The starting design is an antibody Fv, a heavy and a light variable domain, modelled against a polymerase beta nucleotidyltransferase domain-containing protein from Candidatus Gottesmanbacteria.

Target sequence, possibly one domain of the protein: MVPISQEKIHDLCKKNDIAFLGVFGSAARDEYKGDSDVDLLVRYARPKGLFEHSGVALAFESLFGRKVDLVTDGALSKYIRTNVYRDLKPLYGKLQS

Starting design: VH: QVQLQQPGAELVKPGASVKLSCKASGYNFTSSRMHWVKQRPGRGLEWIGRINPRLLAAAYNEKFKSKATLQVDKPSSTAYMQLSSLTSEDSAVYYCARENRYKPDSLDYWGQGTTLTVSS VL: QAVVTQESALTTSPGETVTLTCRSSTGFGGAIHYINWVQEKPDHLFTGLIGGKNKKLPGVPARFSGSLIGDKAALTITGGQTEDEAIYFCALIGNFILVFGGGTKLTVL

Structure prediction before any mutation:
């Protein structure tokens, strides 16, 4: 995945109470095709409602110039969780408590 | 040819649960999201939720969080919605609709709907 | 939380141009990626017409077009036909939300 300005990523994460943001899937493996979603894992420092979460996803789509799939850690299916963590590349923060 | 096949009708008793199906064909099932929509006469369309079959991740309208559970079976290209603790307010037509994420972004194909009747 | 408002009913005649409008109480930014127009014909027959913000879907007749005028979305039928008598829903779609308008019943006399 082509890097985006780290300052812009940090500002957006800070503005939206994000504790951790990472990229996974084809974008993280550098196997990205131009019409594929960018898969992002997010952990918020404070609970977010569905509208707020959708707004955050839109903000990252604007920043990356591509469609995103923004998922919280708890929403991941156990069937893909191991693969997500294996491919995960942090963009902001750390997964530690 | 993209098709979403739903059973025409289901008859169930109050208090029971039902699992409505939507079998997809004619496209790569995991490349699109699937929405579920409720229609009652005079009440328009209500969004229930959607599921991403690739990530097995669902999102729900808050009104339906405790009523509906969305699932998929990738091998059969089938989406499911389970409705629990049925009441007469759940009698409606339920649609599945495909969200195409590209060329252009749209709810482009709809199932014919399942008419659910919750009889007392 | 968004409320999507559409005309409840409109009447037109064959050959006339009619415009249906769609307005969101929260606007078309924030959580909204795109705007959809969907046609419902008798016996629960739903067909997508417009996707993205104003892009006609493949196979939709040329007389249908979508637009975003300021903060209002519109569906225009240029030279309407009797078969266009239907209910038209505007749908606002974000990454994790979908909100339907109340629908516009179009009568073609």
């Amino acid at each position: 995945m082509v890097p985006i300005s780290q300052e812009k990523i940090h500002d957006l994460c800070k503005k939206n109470d994000i504790a951790f943001l990472g990229v996974f899937g084809s974008a993280a493996r550098d196997e990205y095709k131009g019409d594929s979603d960018v898969d992002l894992l997010v952990r918020y420092a404070r609970p977010k409602g569905l509208f707020e979460h959708s707004g955050v996803a839109l903000a990252f789509e604007s920043l990356f110039g591509r469609k995103v799939d923004l998922v919280t850690d708890g929403a991941l299916s156990k069937y893909i969780r191991t693969n997500v963590y294996r491919d995960l590349k942090p963009l902001y923060g750390k997964l530690q408590s | 040819q993209v098709q979403l096949q739903q059973p025409g009708a289901e008859l169930v008793k109050p208090g029971a649960s039902v699992k409505l199906s939507c079998k997809a064909s004619g496209y790569n099932f995991t490349s699109s999201r699937m929405h579920w929509v409720k229609q009652r006469p005079g009440r328009g369309l209500e969004w229930i939720g959607r599921i991403n079959p690739r990530l097995l991740a669902a999102a729900y309208n808050e009104k339906f969080k405790s009523k509906a559970t969305l699932q998929v079976d990738k091998p059969s290209s089938t989406a499911y919605m389970q409705l629990s603790s049925l009441t007469s307010e759940d009698s409606a037509v339920y649609y599945c609709a495909r969200e195409n994420r590209y060329k252009p972004d749209s709810l482009d194909y709809w199932g014919q709907g399942t008419t659910l009747t919750v009889s007392s | 939380q968004a409320v999507v408002t559409q005309e409840s009913a409109l009447t037109t005649s064959p050959g006339e141009t009619v415009t249906l409008t769609c307005r969101s109480s929260t606007g078309f930014g924030g959580a909204i990626h795109y705007i959809n127009w969907v046609q419902e014909k008798p016996d629960h027959l739903f067909t997508g017409l417009i996707g993205g913000k104003n892009k006609k879907l493949p196979g939709v007749p040329a007389r249908f077009s979508g637009s975003l005028i300021g903060d209002k979305a519109a569906l225009t039928i240029t030279g309407g036909q009797t078969e266009d008598e239907a209910i038209y829903f505007c749908a606002l779609i974000g990454n994790f939300i979908l909100v339907f308008g109340g629908g516009t019943k179009l009568t073609v006399l």

Numbering runs sequentially along each chain and follows no antibody scheme. All structures and effects here are computed predictions, not measurements.

The heavy chain faces a largely acidic patch. Its Arg33, Arg54 and Arg101 form salt bridges among target Asp37, Asp39, Glu61 and Asp69, and its Asn52 hydrogen-bonds to Asp69. The light chain lays CDR-L3 along a target helix bearing Leu50, Phe51, Ser54 and Ala57. This Fv is the first template, meaning the best design so far, on which new mutations are made.

## Design 1: light N95H

Q: What does light N95H do in CDR-L3?

A: It is predicted to improve binding. Asn95 rests against target Ala57 alone, whereas histidine also reaches Ser54, Leu58 and Glu61, with a hydrogen bond to the last. The larger polar ring probably covers the helix better. This design becomes the template.

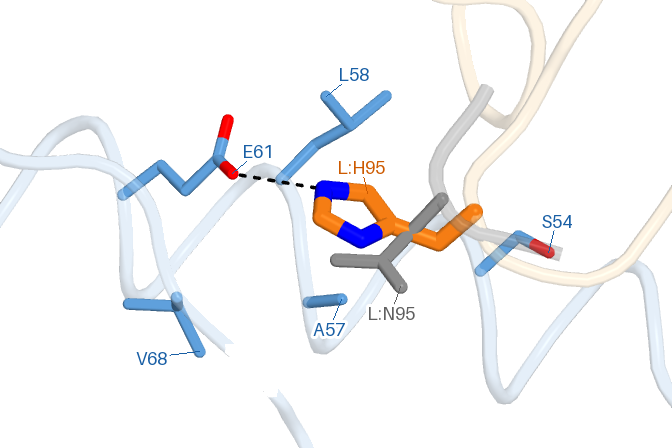
Light N95H near target Ser54, Ala57, Leu58 and Glu61, with the old side chain gray, the new one orange and target residues blue. Only one of the repeated predictions is pictured each time, with dashes for its possible hydrogen bonds; some don't hold up in repeat predictions, and the text doesn't count them.

## Design 2: light I32G

Q: What happens when light I32G removes a CDR-L1 side chain?

A: The predicted effect is negative, so the template stands. Either residue only grazes target Leu58, but light Tyr34 loses its hydrogen bond to target Lys67. Flexible glycine may loosen the loop.

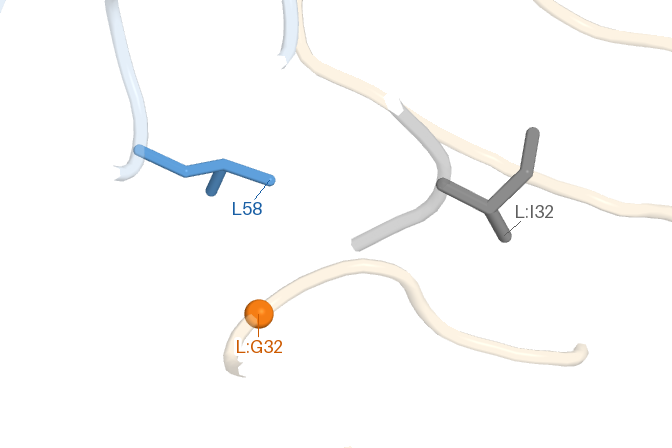
Light I32G beside target Leu58, with the old binder laid onto the new pose.

## Design 3: heavy N52D, light A31V and I97Y

Q: How do heavy N52D in CDR-H2, light A31V in CDR-L1 and light I97Y in CDR-L3 fare together?

A: This is expected to be a far weaker binder, and it is dropped. Heavy Asp52 puts a negative charge beside target Asp69, where asparagine offers a hydrogen bond. Light Val31 loses alanine's contact with target Phe51. Light Tyr97 adds target Ser54, while light Phe96 lets go of target Leu50. Charge repulsion is a plausible cause, though no mutation is isolated.

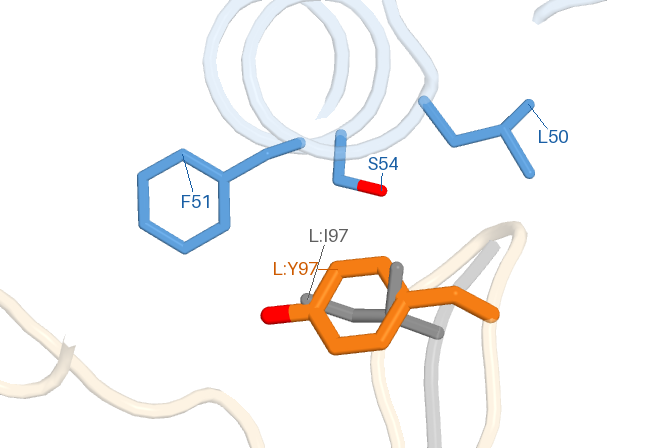
Light I97Y with target Leu50, Phe51 and Ser54.

## Design 4: heavy L55Y

Q: What comes of an aromatic ring in CDR-H2, through heavy L55Y?

A: It is computed to be highly unfavorable, and leucine stays. In the template, Leu55 lies against target Phe24 and Asp69. Tyrosine keeps Phe24, reaches Ile80 and hydrogen-bonds to Asp39, but leaves Asp69, and light Tyr34 loses its bond to target Lys67. Despite the new contacts, the ring may fit this spot poorly.

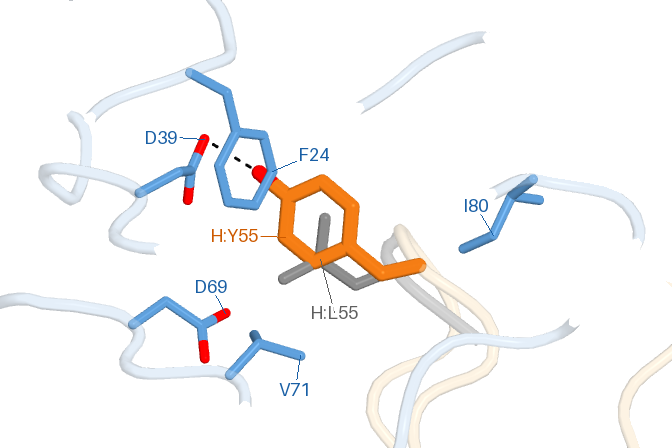
Heavy L55Y among target Phe24, Asp39, Asp69 and Ile80.

## Design 5: heavy Y102T

Q: How does CDR-H3 respond to heavy Y102T?

A: Predicted binding is about the same, so the template is kept. Tyr102 hydrogen-bonds to target Asp37 and leans on Lys67, while threonine makes no lasting contact. The tyrosine's contacts apparently contribute little.

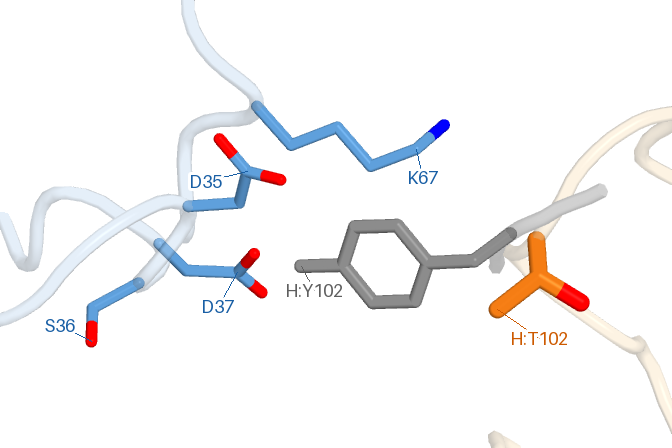
Heavy Y102T near target Asp35, Asp37 and Lys67.

## Design 6: heavy R33Y, A58T and Y102R

Q: What if each heavy CDR changes, with R33Y, A58T and Y102R?

A: The computed effect is neutral, and none is carried forward. Heavy Tyr33 replaces a salt bridge to target Asp69 with a hydrogen bond. Heavy Thr58 gains a backbone-to-backbone bond with target Ala75, and heavy Arg102 trades tyrosine's contacts for a bond to the backbone of target Asp35. These exchanges may each be minor, or they may cancel.

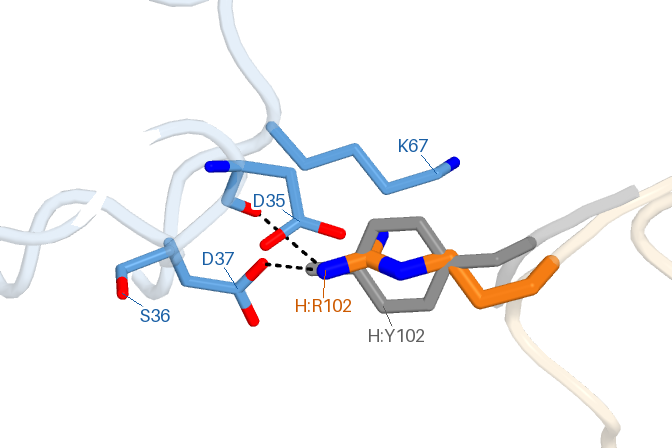
Heavy Y102R beside target Asp35, Ser36, Asp37 and Lys67.

## Design 7: heavy R33T

Q: What does shortening a CDR-H1 side chain with heavy R33T do?

A: It is predicted to impair binding, and arginine remains. The salt bridge to target Asp69 disappears with nothing in its place, as does the bond from light Tyr34 to target Lys67. Threonine is probably too short to reach an aspartate that both arginine and tyrosine engage.

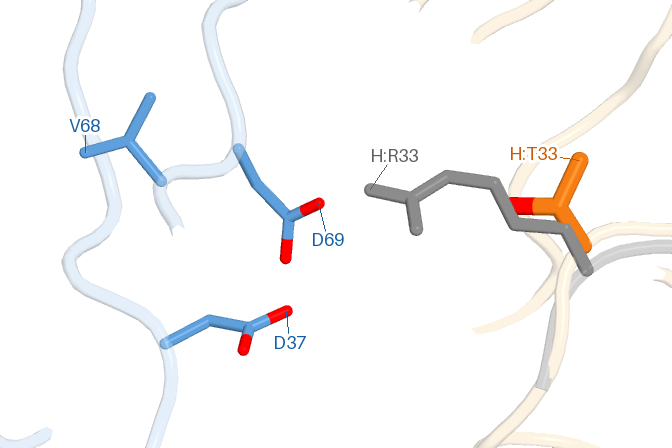
Heavy R33T with target Asp37, Val68 and Asp69.

## Design 8: heavy L55D

Q: How does an acid fare in CDR-H2, with heavy L55D?

A: The predicted effect is strongly negative, so the template is unchanged. Aspartate cannot be placed reliably, leaving no new contacts to interpret. On chemical grounds, it probably forfeits leucine's nonpolar contact with target Phe24 and repels target Asp39 and Asp69.

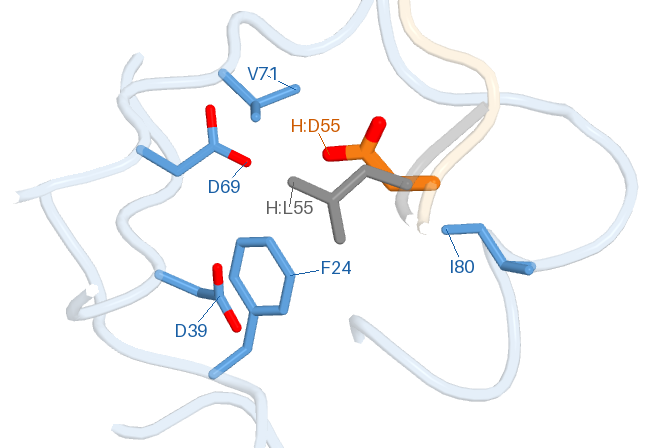
Heavy L55D among target Phe24, Asp39, Asp69 and Ile80.

## Design 9: heavy Y102R, light G30L and I32V

Q: What follows from pairing heavy Y102R with light G30L and I32V in CDR-L1?

A: Binding is expected to stay about level, and the mutations are set aside. Heavy Arg102 gives up target Asp37 and Lys67 without finding a stable partner. Before and after, light position 30 only brushes target Gly55 and Leu58, and light 32 only Leu58. Valine may preserve a loop shape that glycine at 32 does not.

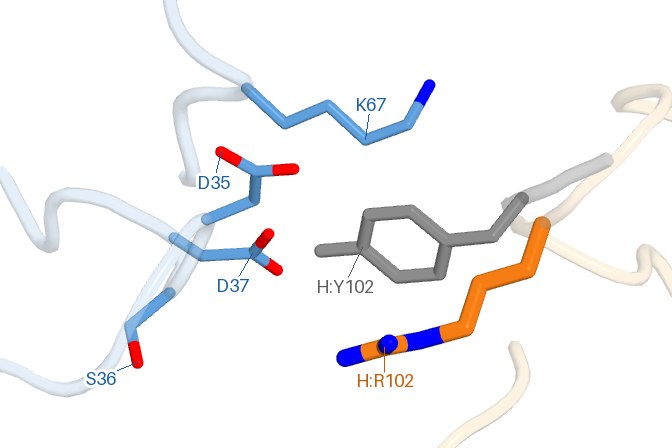
Heavy Y102R near target Asp35, Asp37 and Lys67.

## Design 10: heavy Y102R, light A31T and I97F

Q: What follows from pairing heavy Y102R with light A31T and I97F?

A: The combination is computed to be favorable, and all three enter the template. Light Phe97 contacts target Phe51 and Ser54, where isoleucine meets Leu50 and Phe51. Light Thr31 keeps alanine's contact with Phe51, and light Gln1 joins in. Heavy Arg102 merely skims target Asp35, and light Tyr34 loses its bond to target Lys67. Better packing around Phe51 may be responsible, but this design cannot apportion the credit.

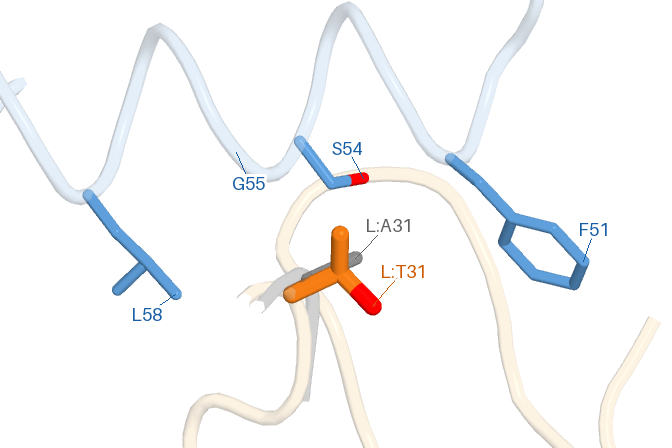
Light A31T with target Phe51, Ser54, Gly55 and Leu58.

## Design 11: light F97V

Q: What does a smaller CDR-L3 side chain do, through light F97V?

A: It is predicted to diminish binding, so Phe97 stays. Valine touches target Leu50 and Phe51, as isoleucine does, and loses Ser54. New contacts from heavy Arg101 to the target Val68 backbone and from light Tyr34 to target Leu58 do not compensate. A phenyl ring seems the better partner for target Phe51.

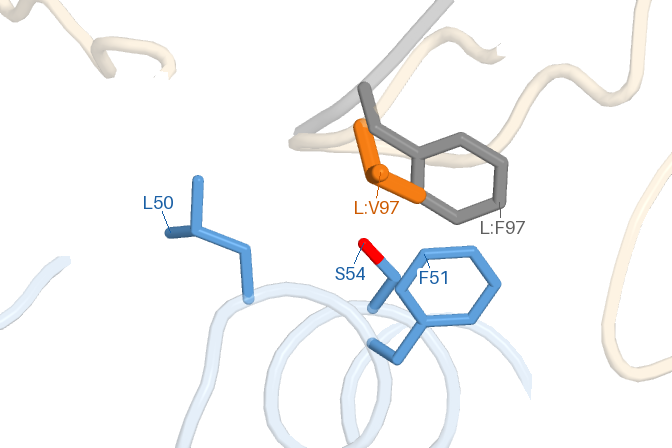
Light F97V beside target Leu50, Phe51 and Ser54.

## Design 12: light F96S

Q: What does a smaller side chain do next door, through light F96S?

A: It is predicted to boost binding, and this design becomes the template. Phe96 lies against target Leu50, His53, Ser54 and Leu70, while serine keeps only the backbone hydrogen bond to Ser54. Meanwhile, light His95 leaves target Leu58 and Glu61 to settle against Leu70 and bond to its backbone. Removing the ring probably frees a better seat for the histidine.

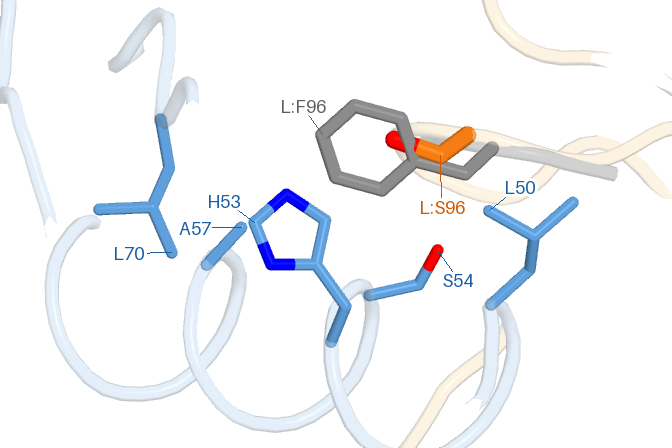
Light F96S among target Leu50, His53, Ser54 and Leu70.

## Design 13: heavy R33Y

Q: How does heavy R33Y behave on its own?

A: The predicted effect is negligible, and the template keeps arginine. The salt bridge to target Asp69 again becomes a hydrogen bond, and heavy Arg101 now sits near the like-charged target Lys67. Reaching Asp69 from position 33 seems to matter more than carrying a charge.

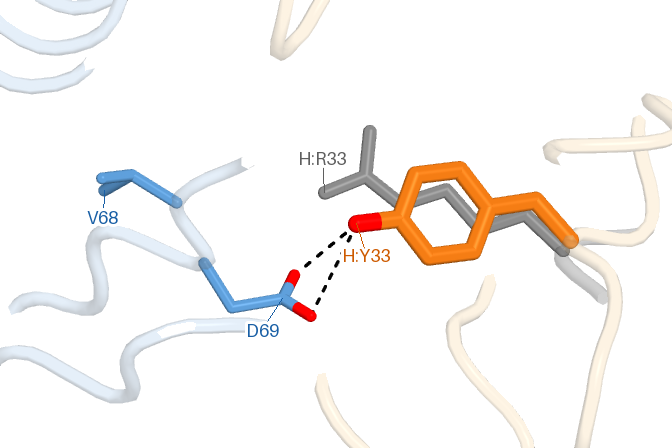
Heavy R33Y with target Val68 and Asp69.

## Design 14: heavy A57Y

Q: What happens when heavy A57Y adds bulk to CDR-H2?

A: Computed binding hardly moves, so alanine stays. Tyrosine settles against target Val71 and Ala75, which alanine scarcely reaches. The contacts do not explain why this brings no gain.

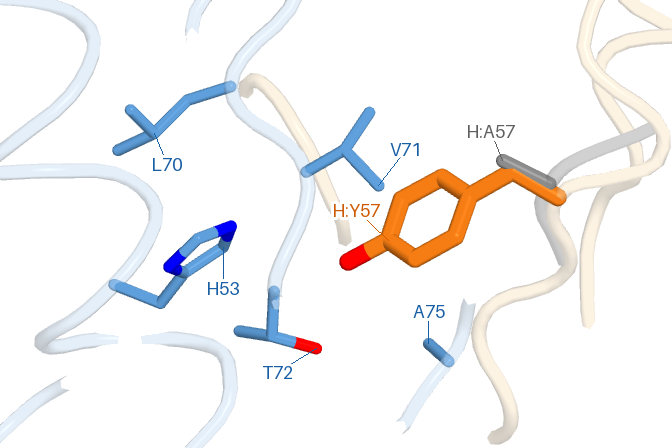
Heavy A57Y near target Val71 and Ala75.

## Design 15: heavy R33Y, light G30A and H95E

Q: How does heavy R33Y fare alongside light G30A and H95E?

A: The result is expected to be a much weaker binder and is discarded. Heavy Tyr33 bonds to target Asp69 as before, and light Ala30 stays at the fringe. Light Glu95 retains the bond to the target Leu70 backbone but loses histidine's packing there, and brings its charge close to target Glu61 and Asp69. Light Ser96 loses its bond to target Ser54, though other light residues bond there instead. Since R33Y alone is neutral, repulsion at Glu95 is the likeliest cause, but G30A is not ruled out.

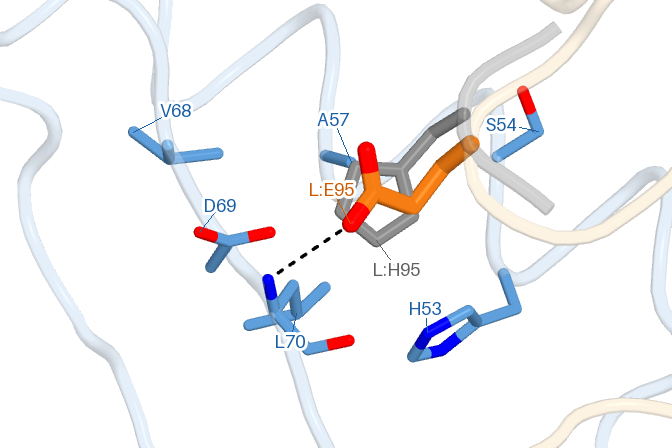
Light H95E among target Ser54, Ala57, Asp69 and Leu70.

## Design 16: heavy N52K

Q: What does a positive charge in CDR-H2 do, through heavy N52K?

A: It is computed to be unfavorable, and Asn52 remains. Lysine lies against target Asp69 and turns asparagine's hydrogen bond into a salt bridge, so the contacts alone do not explain the loss. With heavy Arg33 and Arg54 already on that aspartate, another long cation may crowd the site.

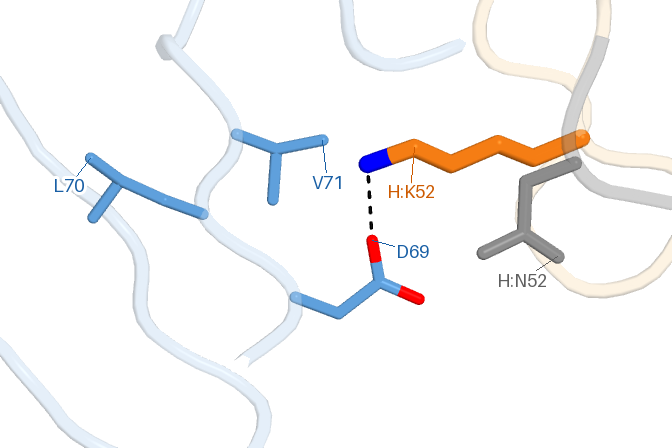
Heavy N52K beside target Asp69, Leu70 and Val71.

## The resulting Fv

The best overall is design 12: VH: QVQLQQPGAELVKPGASVKLSCKASGYNFTSSRMHWVKQRPGRGLEWIGRINPRLLAAAYNEKFKSKATLQVDKPSSTAYMQLSSLTSEDSAVYYCARENRRKPDSLDYWGQGTTLTVSS VL: QAVVTQESALTTSPGETVTLTCRSSTGFGGTIHYINWVQEKPDHLFTGLIGGKNKKLPGVPARFSGSLIGDKAALTITGGQTEDEAIYFCALIGHSFLVFGGGTKLTVL

It carries heavy Y102R and light A31T, N95H, F96S and I97F. It is expected to be a far stronger binder than the start, with moderate confidence in the modelled interface. In this final model, heavy Arg102 forms salt bridges with target Asp35 and Asp37, though its contacts vary between designs.

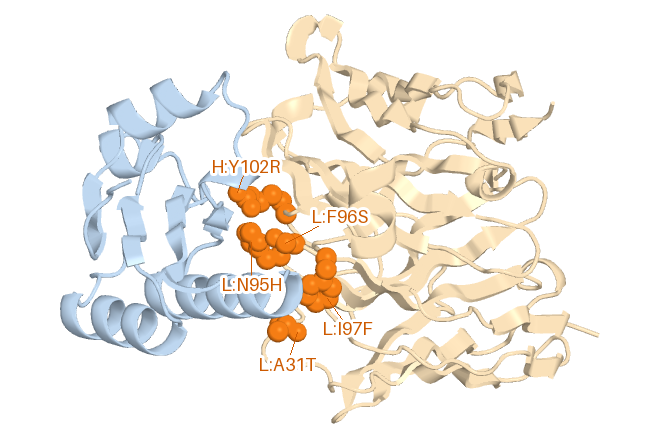
The final complex, with the target pale blue, the binder pale orange and side chains that differ from the start as orange spheres.

## What this target wants

Around target Asp69, the predictions favor a long hydrogen-bond donor at heavy 33 (arginine or tyrosine), a compact neutral asparagine at heavy 52, and leucine at heavy 55. Heavy Arg54, Arg101 and Asp105 supply further salt bridges, although they are never mutated. Heavy 57 and 102 appear tolerant.

Along the target helix, they favor histidine at light 95, a small serine beside it at 96, and phenylalanine at 97 against target Phe51.

They argue most strongly against tyrosine or aspartate at heavy 55 and, on evidence from combined mutations, against acids at heavy 52 or light 95, close to the target's own carboxylates. They also disfavor threonine at heavy 33, lysine at heavy 52, glycine at light 32 and valine at light 97.